User: How can a nanobody grip a surface where greasy and aromatic side chains on strands lie beside polar and charged ones in loops? The target is a peptidase inhibitor family I36 protein from Stackebrandtia albiflava, possibly a single domain of it.

Target sequence: MNTIRITRAAAVAAAVAAVTLSSPATAQAAPTEQLPPGVIALNDGEPCPDRTFCLYRDYSWQGPAFGIAEGYDVNLNHFDMGDTVSSWYNRTEMTAVITDVETMNYVILDPGMWMEESVVTNDTADWVTWRP

Starting nanobody: QVQLVESGGGLVQAGGSLRLSCTASGRNFRLLFVAWFRQAPGKEREFLATVNLSVDFTYYMDSVKGRFTISRDKGKNTVYLQMDSLKPEDTAVYYCTALAAGPDIEVYWGQGTQVTVSS

Computed backbone of the complex, before any changes:
């Protein structure tokens, strides 16, 4: 199985931002009281905080979102993203590794890197881990 | 480079037990995940169970839950698969695999060990 490494050069391709001004649109963070250690809920489309690995359901950093603090291993099935993550942003200083353990396919996101890739996360097979 | 070596396979009667071992060796690496797969003749490779070594989390597919147990030797780079209440349907080559972090992050596979369960 091949490793995919995302470099900062790929960041140039994702400059499209969708702006919606609809009211009374309700933007709600997912319930947070049972989140794994190191995980915070973000509001829909909330910009990724500093030192956070952010996961967004929709492309271009839109939709339901969660942040993972660097160094915390997290099973992606433990919080509700609607079964899909479609954009990712590593604003931490550690290399993140996203692994589907049922296939052992993985993606490496170095510090500062991002990607727009849909991954189905509706089972316990998908994890974020970190290069020590 | 990391090498994974499985051991403990063999022939056992239905209802019996076997313990498989997966030992990782090499220099300057840490195991992030270990997972067990099996492949029966003419069938696709099947994921069975995994352990995340950083948080001691284990997960089992329903087909083996309650019969198979992952454990590890924390002082060694060894993970075990205890297989109880074996059935002829469990006959397969069993593979361990690991995601390991060293100078690079890579997935490694063992060579496999045969488990044969006779009725």
């Amino acid at each position: 199985m091949n490793t995919i490494r995302i470099t900062r050069a790929a960041a140039v391709a994702a400059a499209v931002a969708a702006v919606t001004l609809s009211s009374p649109a309700t933007a709600q963070a997912a319930p947070t009281e049972q989140l794994p250690p190191g995980v915070i809920a973000l509001n829909d489309g909330e910009p990724c905080p500093d030192r956070t690995f952010c996961l967004y359901r929709d492309y271009s950093w839109q939709g339901p979102a969660f942040g993972i603090a660097e160094g915390y291993d997290v099973n992606l099935n433990h919080f509700d993203m609607g079964d899909t993550v479609s954009s990712w942003y590593n604003r931490t200083e550690m290399t993140a590794v996203i692994t589907d353990v049922e296939t052992m396919n993985y993606v490496i996101l170095d510090p500062g890197m991002w990607m727009e890739e849909s991954v189905v996360t509706n089972d316990t097979a998908d994890w974020v881990t970190w290069r020590p | 480079q990391v090498q994974l070596v499985e051991s403990g396979g063999g022939l056992v009667q239905a209802g019996g037990s076997l313990r498989l071992s997966c030992t990782a060796s090499g220099r300057n690496f840490r195991l992030l995940f270990v997972a067990w797969f099996r492949q029966a003749p003419g069938k696709e490779r099947e994921f069975l169970a995994t352990v995340n070594l950083s948080v001691d989390f284990t997960y089992y597919m329903d087909s083996v839950k309650g019969r198979f147990t992952i454990s590890r030797d924390k002082g060694k780079n060894t993970v075990y698969l205890q297989m109880d209440s074996l059935k002829p349907e469990d006959t397969a080559v069993y593979y361990c695999t690991a995601l390991a972090a060293g100078p690079d992050i890579e997935v490694y596979w063992g060579q496999g060990t045969q488990v044969t369960v006779s009725s």

Expert: It has to cover the nonpolar surface without leaving buried polar groups short of partners. All structures and binding effects here come from prediction, not measurement. Numbering runs sequentially along each chain, rather than by an antibody scheme. Every swap is in the nanobody, and each variant is built on and compared with the best design so far.

User: What does Phe33Gln do in CDR1?

Expert: Predicted binding is much weaker. Phe33 lies against the target's Val101, Trp127 and Thr129, whereas the glutamine variant has no reliable modelled pose. A polar amide is probably a poor replacement for a ring on this largely nonpolar patch. Phe33 stays.

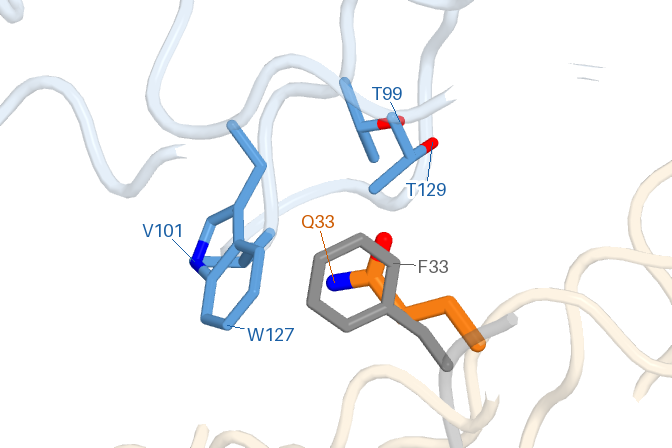
Phe33Gln near the target's Thr99, Val101, Trp127 and Thr129, with the old side chain gray, the new one orange and target residues blue. Dashes in these pictures mark polar contacts in a single prediction; the text goes by what most predictions agree on, which may be fewer bonds.

User: And Leu99Tyr, in CDR3?

Expert: This swap is computed to be strongly unfavorable and is dropped. Leu99 rests on the target's Thr99 and Tyr106. With tyrosine the complex cannot be modelled with confidence, so it is only an inference that the larger, rigid ring fits badly.

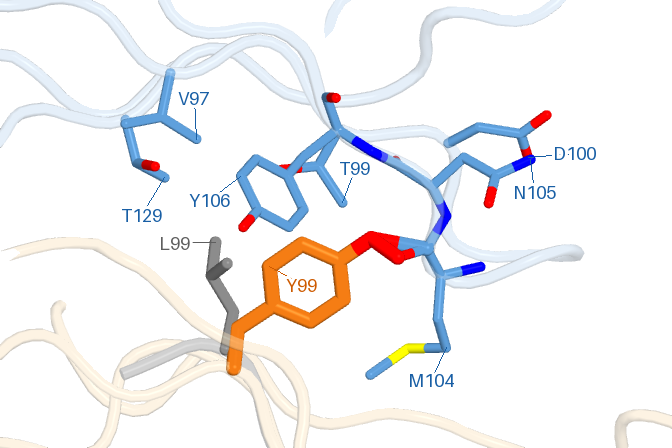
Leu99Tyr with the target's Thr99, Met104, Tyr106 and nearby residues.

User: What about Thr50Val/Thr97Phe, in CDR2 and CDR3?

Expert: Predicted affinity is lower, so neither is kept. Thr50 touches the target's Val101, but Val50 meets its Met104 instead, as do Phe97 and the threonine it replaces. Despite some new contacts elsewhere, the nanobody's Ile105 loses its backbone hydrogen bond to the target's Tyr106, and Val107 leaves the target's Met104. The added nonpolar bulk may unsettle CDR3, though the swaps cannot be judged separately.

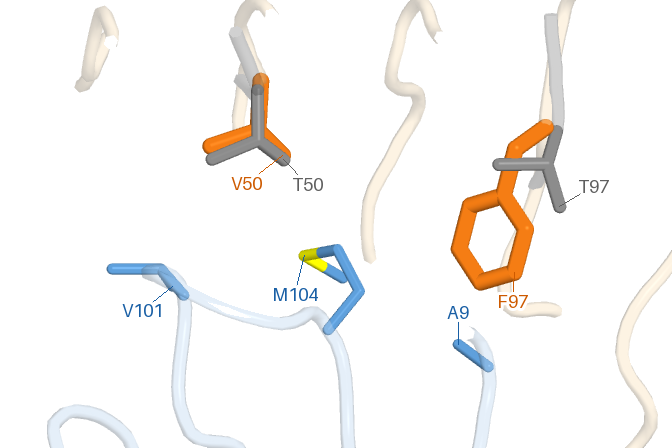
Thr50Val/Thr97Phe near the target's Val101 and Met104, with the old binder laid onto the new pose.

User: How does Phe33Tyr fare?

Expert: It gives far weaker predicted binding and is set aside. No trustworthy pose emerges, although only a hydroxyl is added. The space by the target's Val101, Trp127 and Thr129 may not accommodate the extra length or polarity.

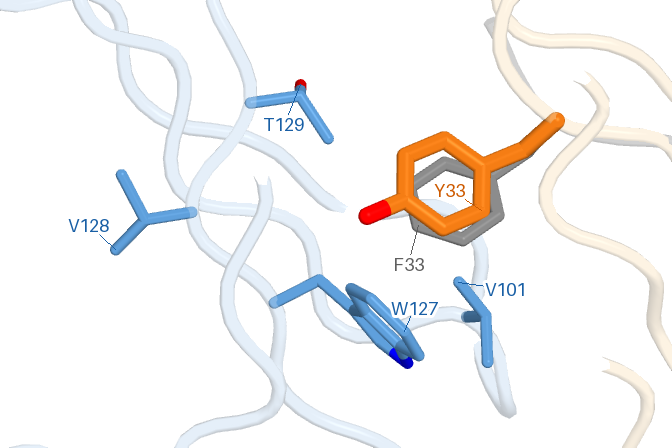
Phe33Tyr by the target's Val101, Trp127 and Thr129, with the variant laid onto the earlier design's pose.

User: What happens with Ile105Trp in CDR3?

Expert: Predicted affinity is much lower, and Ile105 remains. The isoleucine nestles among the target's Val97, Ile108 and Arg131 while its backbone hydrogen-bonds to the target's Tyr106. The tryptophan variant cannot be placed reliably. An indole is plausibly too large to fit with that backbone bond intact.

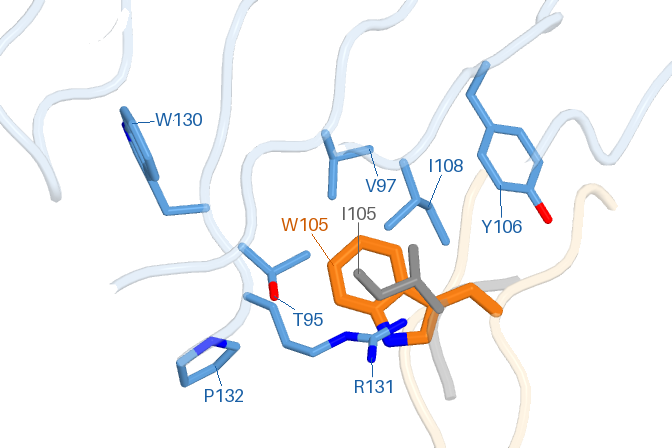
Ile105Trp among target residues including Val97, Tyr106, Ile108 and Arg131.

User: And Thr50Leu/Leu99Asn?

Expert: The pair is computed to be highly unfavorable and is discarded. Thr50 normally meets the target's Val101, and Leu99 its Thr99 and Tyr106, but this variant's placement is uncertain. Leucine could crowd the first spot, or asparagine could be too polar for the second.

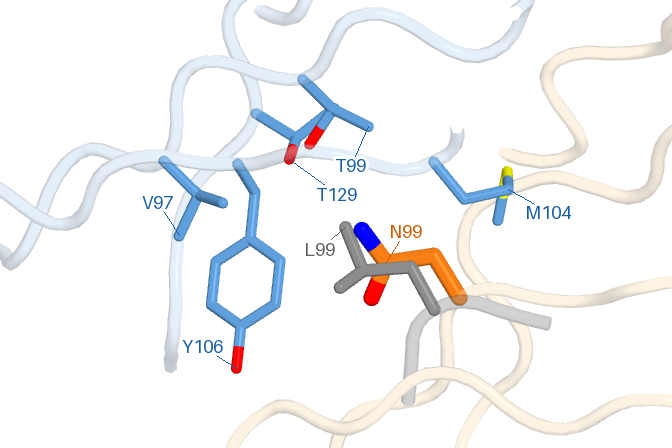
Leu99Asn with the target's Val97, Thr99, Met104, Tyr106 and Thr129.

User: What does Phe57Glu do in CDR2?

Expert: Predicted binding is stronger. Phe57 simply leans on the target's Trp127. Glutamate keeps that contact and adds hydrogen bonds to the target's Asn75 and His78, while the nanobody's Tyr59 gains contact with the target's Ala125. A carboxylate seems to suit this polar border because it accepts hydrogen bonds that a phenyl ring cannot. This becomes the best design so far.

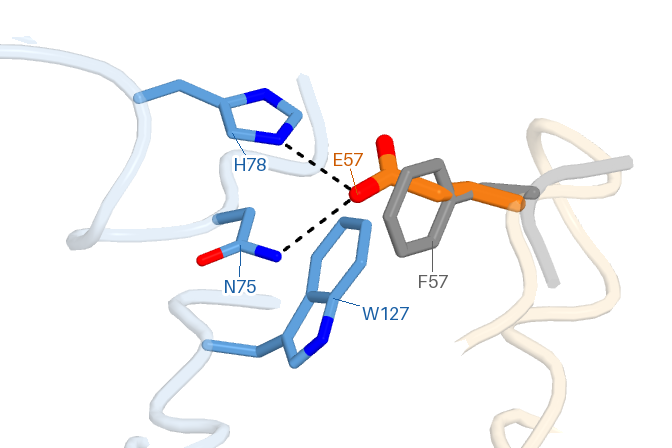
Phe57Glu beside the target's Asn75, His78 and Trp127.

User: With Glu57 in place, what about Phe33Ala?

Expert: Much lower affinity is predicted, so Phe33 stays. The ring here covers the target's Thr99, Val101, Trp127 and Thr129, and the alanine variant yields no dependable pose. A methyl group probably leaves too much of that patch unfilled.

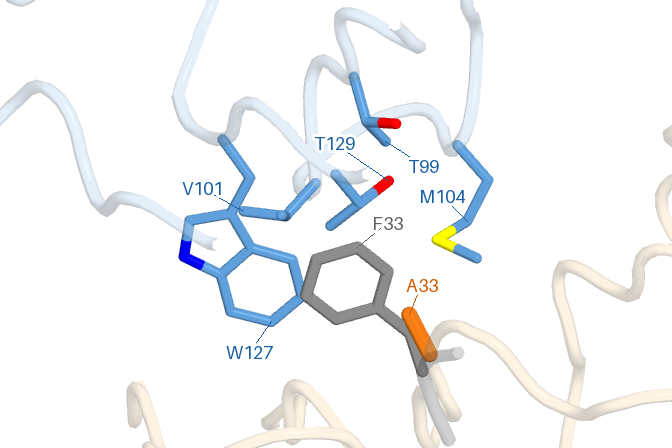
Phe33Ala with the target's Thr99, Val101, Met104, Trp127 and Thr129.

User: How about Arg30Thr/Asp104Tyr, in CDR1 and CDR3?

Expert: Predicted affinity is higher, and both swaps are carried forward. Thr30 touches the target's Pro132 as arginine does, and Tyr104, like aspartate, only grazes the target's Arg131. These contacts do not explain the gain, and neither swap can be credited alone.

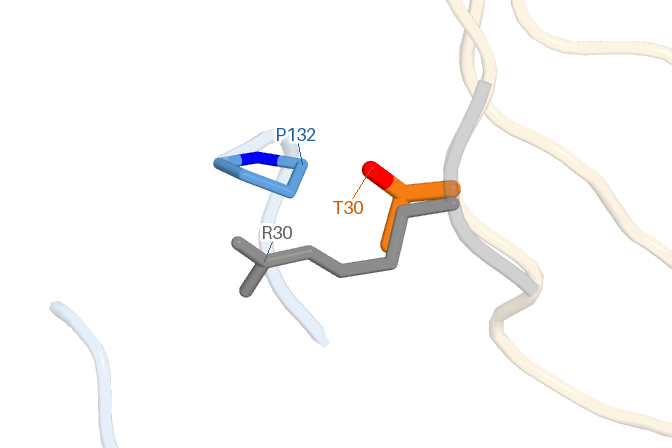
Arg30Thr next to the target's Pro132.

User: What comes of Val107Glu in CDR3?

Expert: The swap is computed to be unfavorable and is not kept. Val107 sits against the target's Met104 and Tyr106, while glutamate merely brushes them and neighboring Thr103. The nanobody's Leu99 also loses contact with the target's Thr99. A carboxylate likely prefers water to this nonpolar surface.

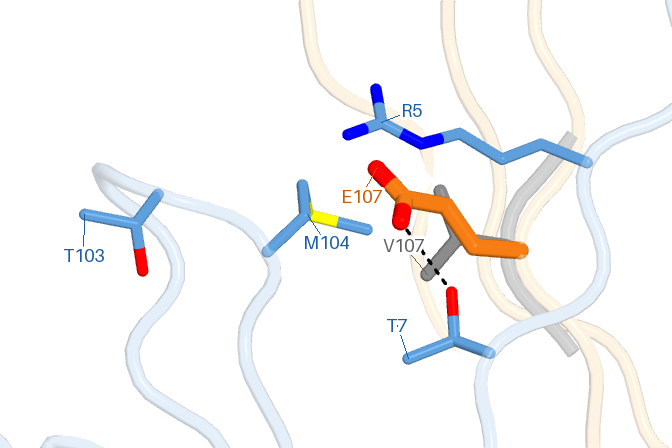
Val107Glu near the target's Thr103 and Met104, with the old binder laid onto the new pose.

User: And Asn52Ile/Val107Ala, in CDR2 and CDR3?

Expert: Predicted binding is weaker, so both are dropped. Ile52 keeps asparagine's contact with the target's Trp127 but cannot make its hydrogen bond to Asp73, which the nanobody's Ser54 takes up. Ala107 hardly reaches the target's Met104 and Tyr106. Phe33 also shifts from the target's Trp127 and Thr129 toward Met104. Either swap could be responsible, though both replacements for Val107 loosen the same nonpolar contact.

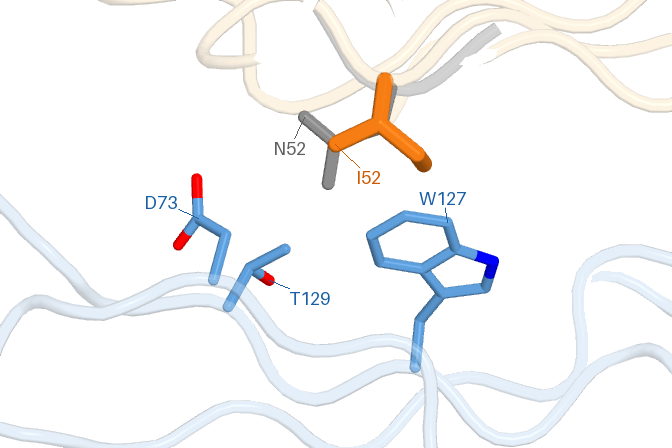
Asn52Ile with the target's Asp73, Trp127 and Thr129.

User: What does Phe33Ile do?

Expert: It is computed to be favorable and joins the best design so far. Isoleucine keeps the ring's contacts with the target's Thr99, Trp127 and Thr129, but gives up Val101. Leu32 gains contact with the target's Pro132, Asn52 settles against its Asp73, and Tyr59 trades a hydrogen bond with its Glu102 for one with the Asp123 backbone. Glu57 loses its bond to the target's Asn75, and Leu99 leaves the target's Thr99. Given glutamine, tyrosine and alanine, the position seems to need substantial, purely nonpolar bulk, and isoleucine's more compact shape may help its neighbors settle.

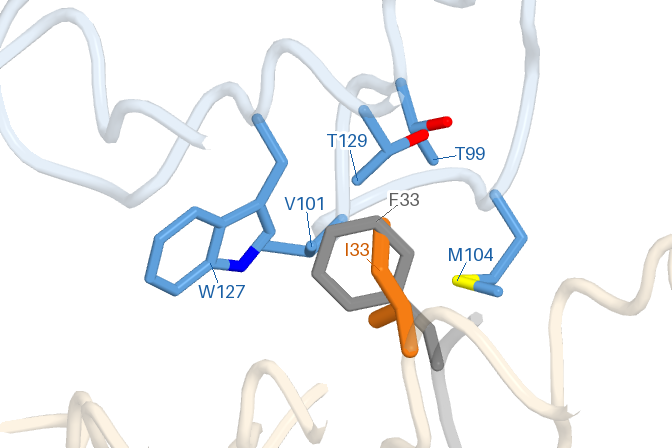
Phe33Ile with the target's Thr99, Val101, Met104, Trp127 and Thr129.

User: What about Leu32His, next door in CDR1?

Expert: Predicted affinity is lower, and Leu32 stays. Leucine spans the target's Thr129 and Pro132. Histidine touches and hydrogen-bonds to Thr129, but both it and the nanobody's Thr30 lose Pro132. Even with Glu57 bonded to the target's Asn75 again, the polar gains apparently do not repay uncovering the proline.

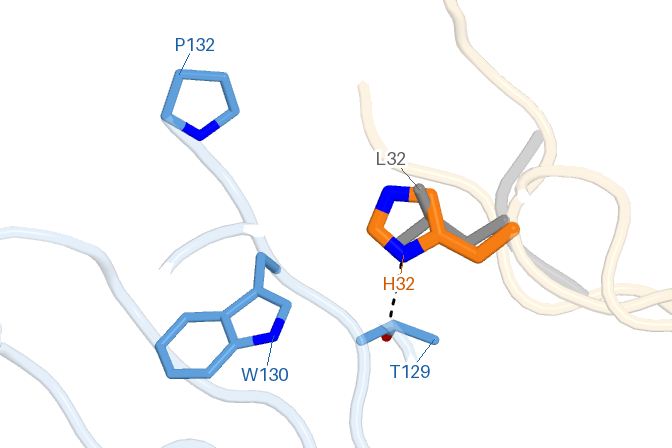
Leu32His beside the target's Thr129, Trp130 and Pro132.

User: And Leu32Tyr?

Expert: Weaker binding is predicted, so it is set aside. Tyrosine keeps leucine's contact with the target's Thr129, but it and Thr30 lose the target's Pro132. Glu57 regains the target's Asn75 and Ala101 meets its Arg131, while Asn52 loosens against its Asp73 and Tyr59 loses the bond to its Asp123. Both rings tried here give up the proline, which suggests leucine's shape fits better.

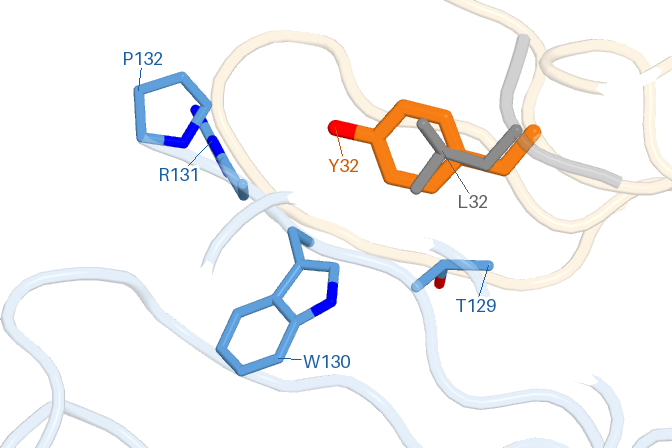
Leu32Tyr with the target's Thr129, Trp130, Arg131 and Pro132.

User: What happens with Ile33Thr?

Expert: Predicted binding is far weaker, and isoleucine is retained. Where Ile33 presses on the target's Thr99, Trp127 and Thr129, threonine only skims its Met104 and Thr129. The pose shifts, Asn52 loosens against the target's Asp73, and Tyr59 loses the target's Asp123 and Thr124. Threonine is branched like isoleucine but smaller and polar, so branching alone seems insufficient.

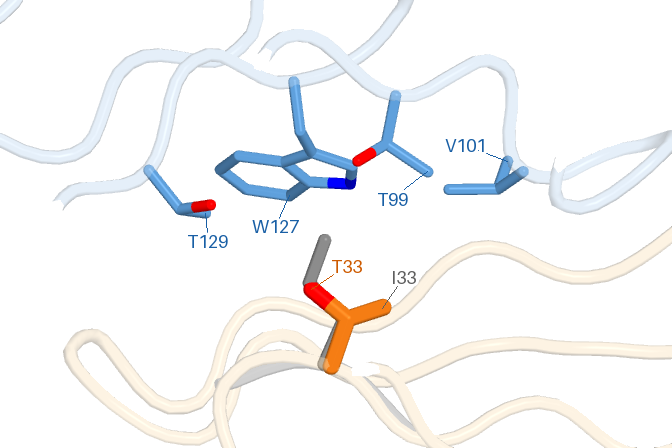
Ile33Thr with the target's Thr99, Val101, Trp127 and Thr129.

User: Which design is best overall?

Expert: The one carrying Arg30Thr/Phe33Ile/Phe57Glu/Asp104Tyr. Its predicted binding is much stronger than the starting nanobody's, and its interface is modelled with confidence.

Final sequence: QVQLVESGGGLVQAGGSLRLSCTASGRNFTLLIVAWFRQAPGKEREFLATVNLSVDETYYMDSVKGRFTISRDKGKNTVYLQMDSLKPEDTAVYYCTALAAGPYIEVYWGQGTQVTVSS

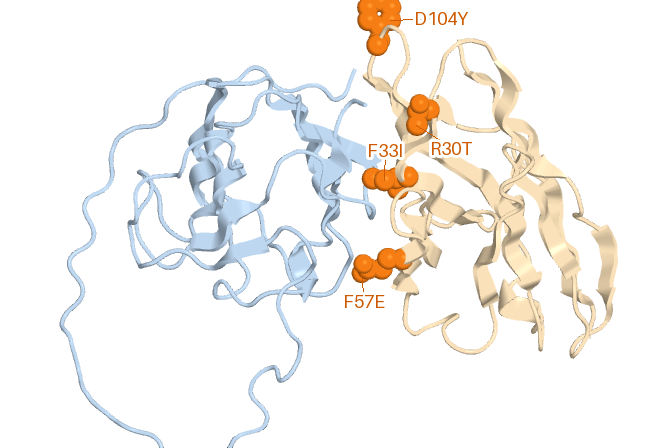
The whole final complex, with the target pale blue, the binder pale orange and side chains that differ from the start as orange spheres.

User: So what does this target want from a binder?

Expert: The predictions favor medium-sized aliphatic side chains over its strands: Ile33 on the target's Thr99, Trp127 and Thr129, Leu32 on its Thr129 and Pro132, Leu99 on its Val97 and Tyr106, Ile105 among its Val97, Ile108 and Arg131, and Val107 on its Met104 and Tyr106. The framework's Phe37, Phe47 and Trp109, never varied, cover the target's Val101, Glu102 and Met104 between them.

At the polar border, they favor hydrogen-bonding partners, most clearly Glu57 for the target's His78. The best design also bonds Asn52 to the target's Asp73, Tyr59 to its Asp123 backbone, and the CDR3 backbone to its Tyr106 and Arg131. Thr30 and Tyr104 are supported only as a pair.

The predictions argue against polar or tiny side chains at nanobody position 33, the rings tried at 32, 99 and 105, and a negative charge at 107. Nonpolar replacements at 50, 52 and 97 are also disfavored, though only in combined swaps.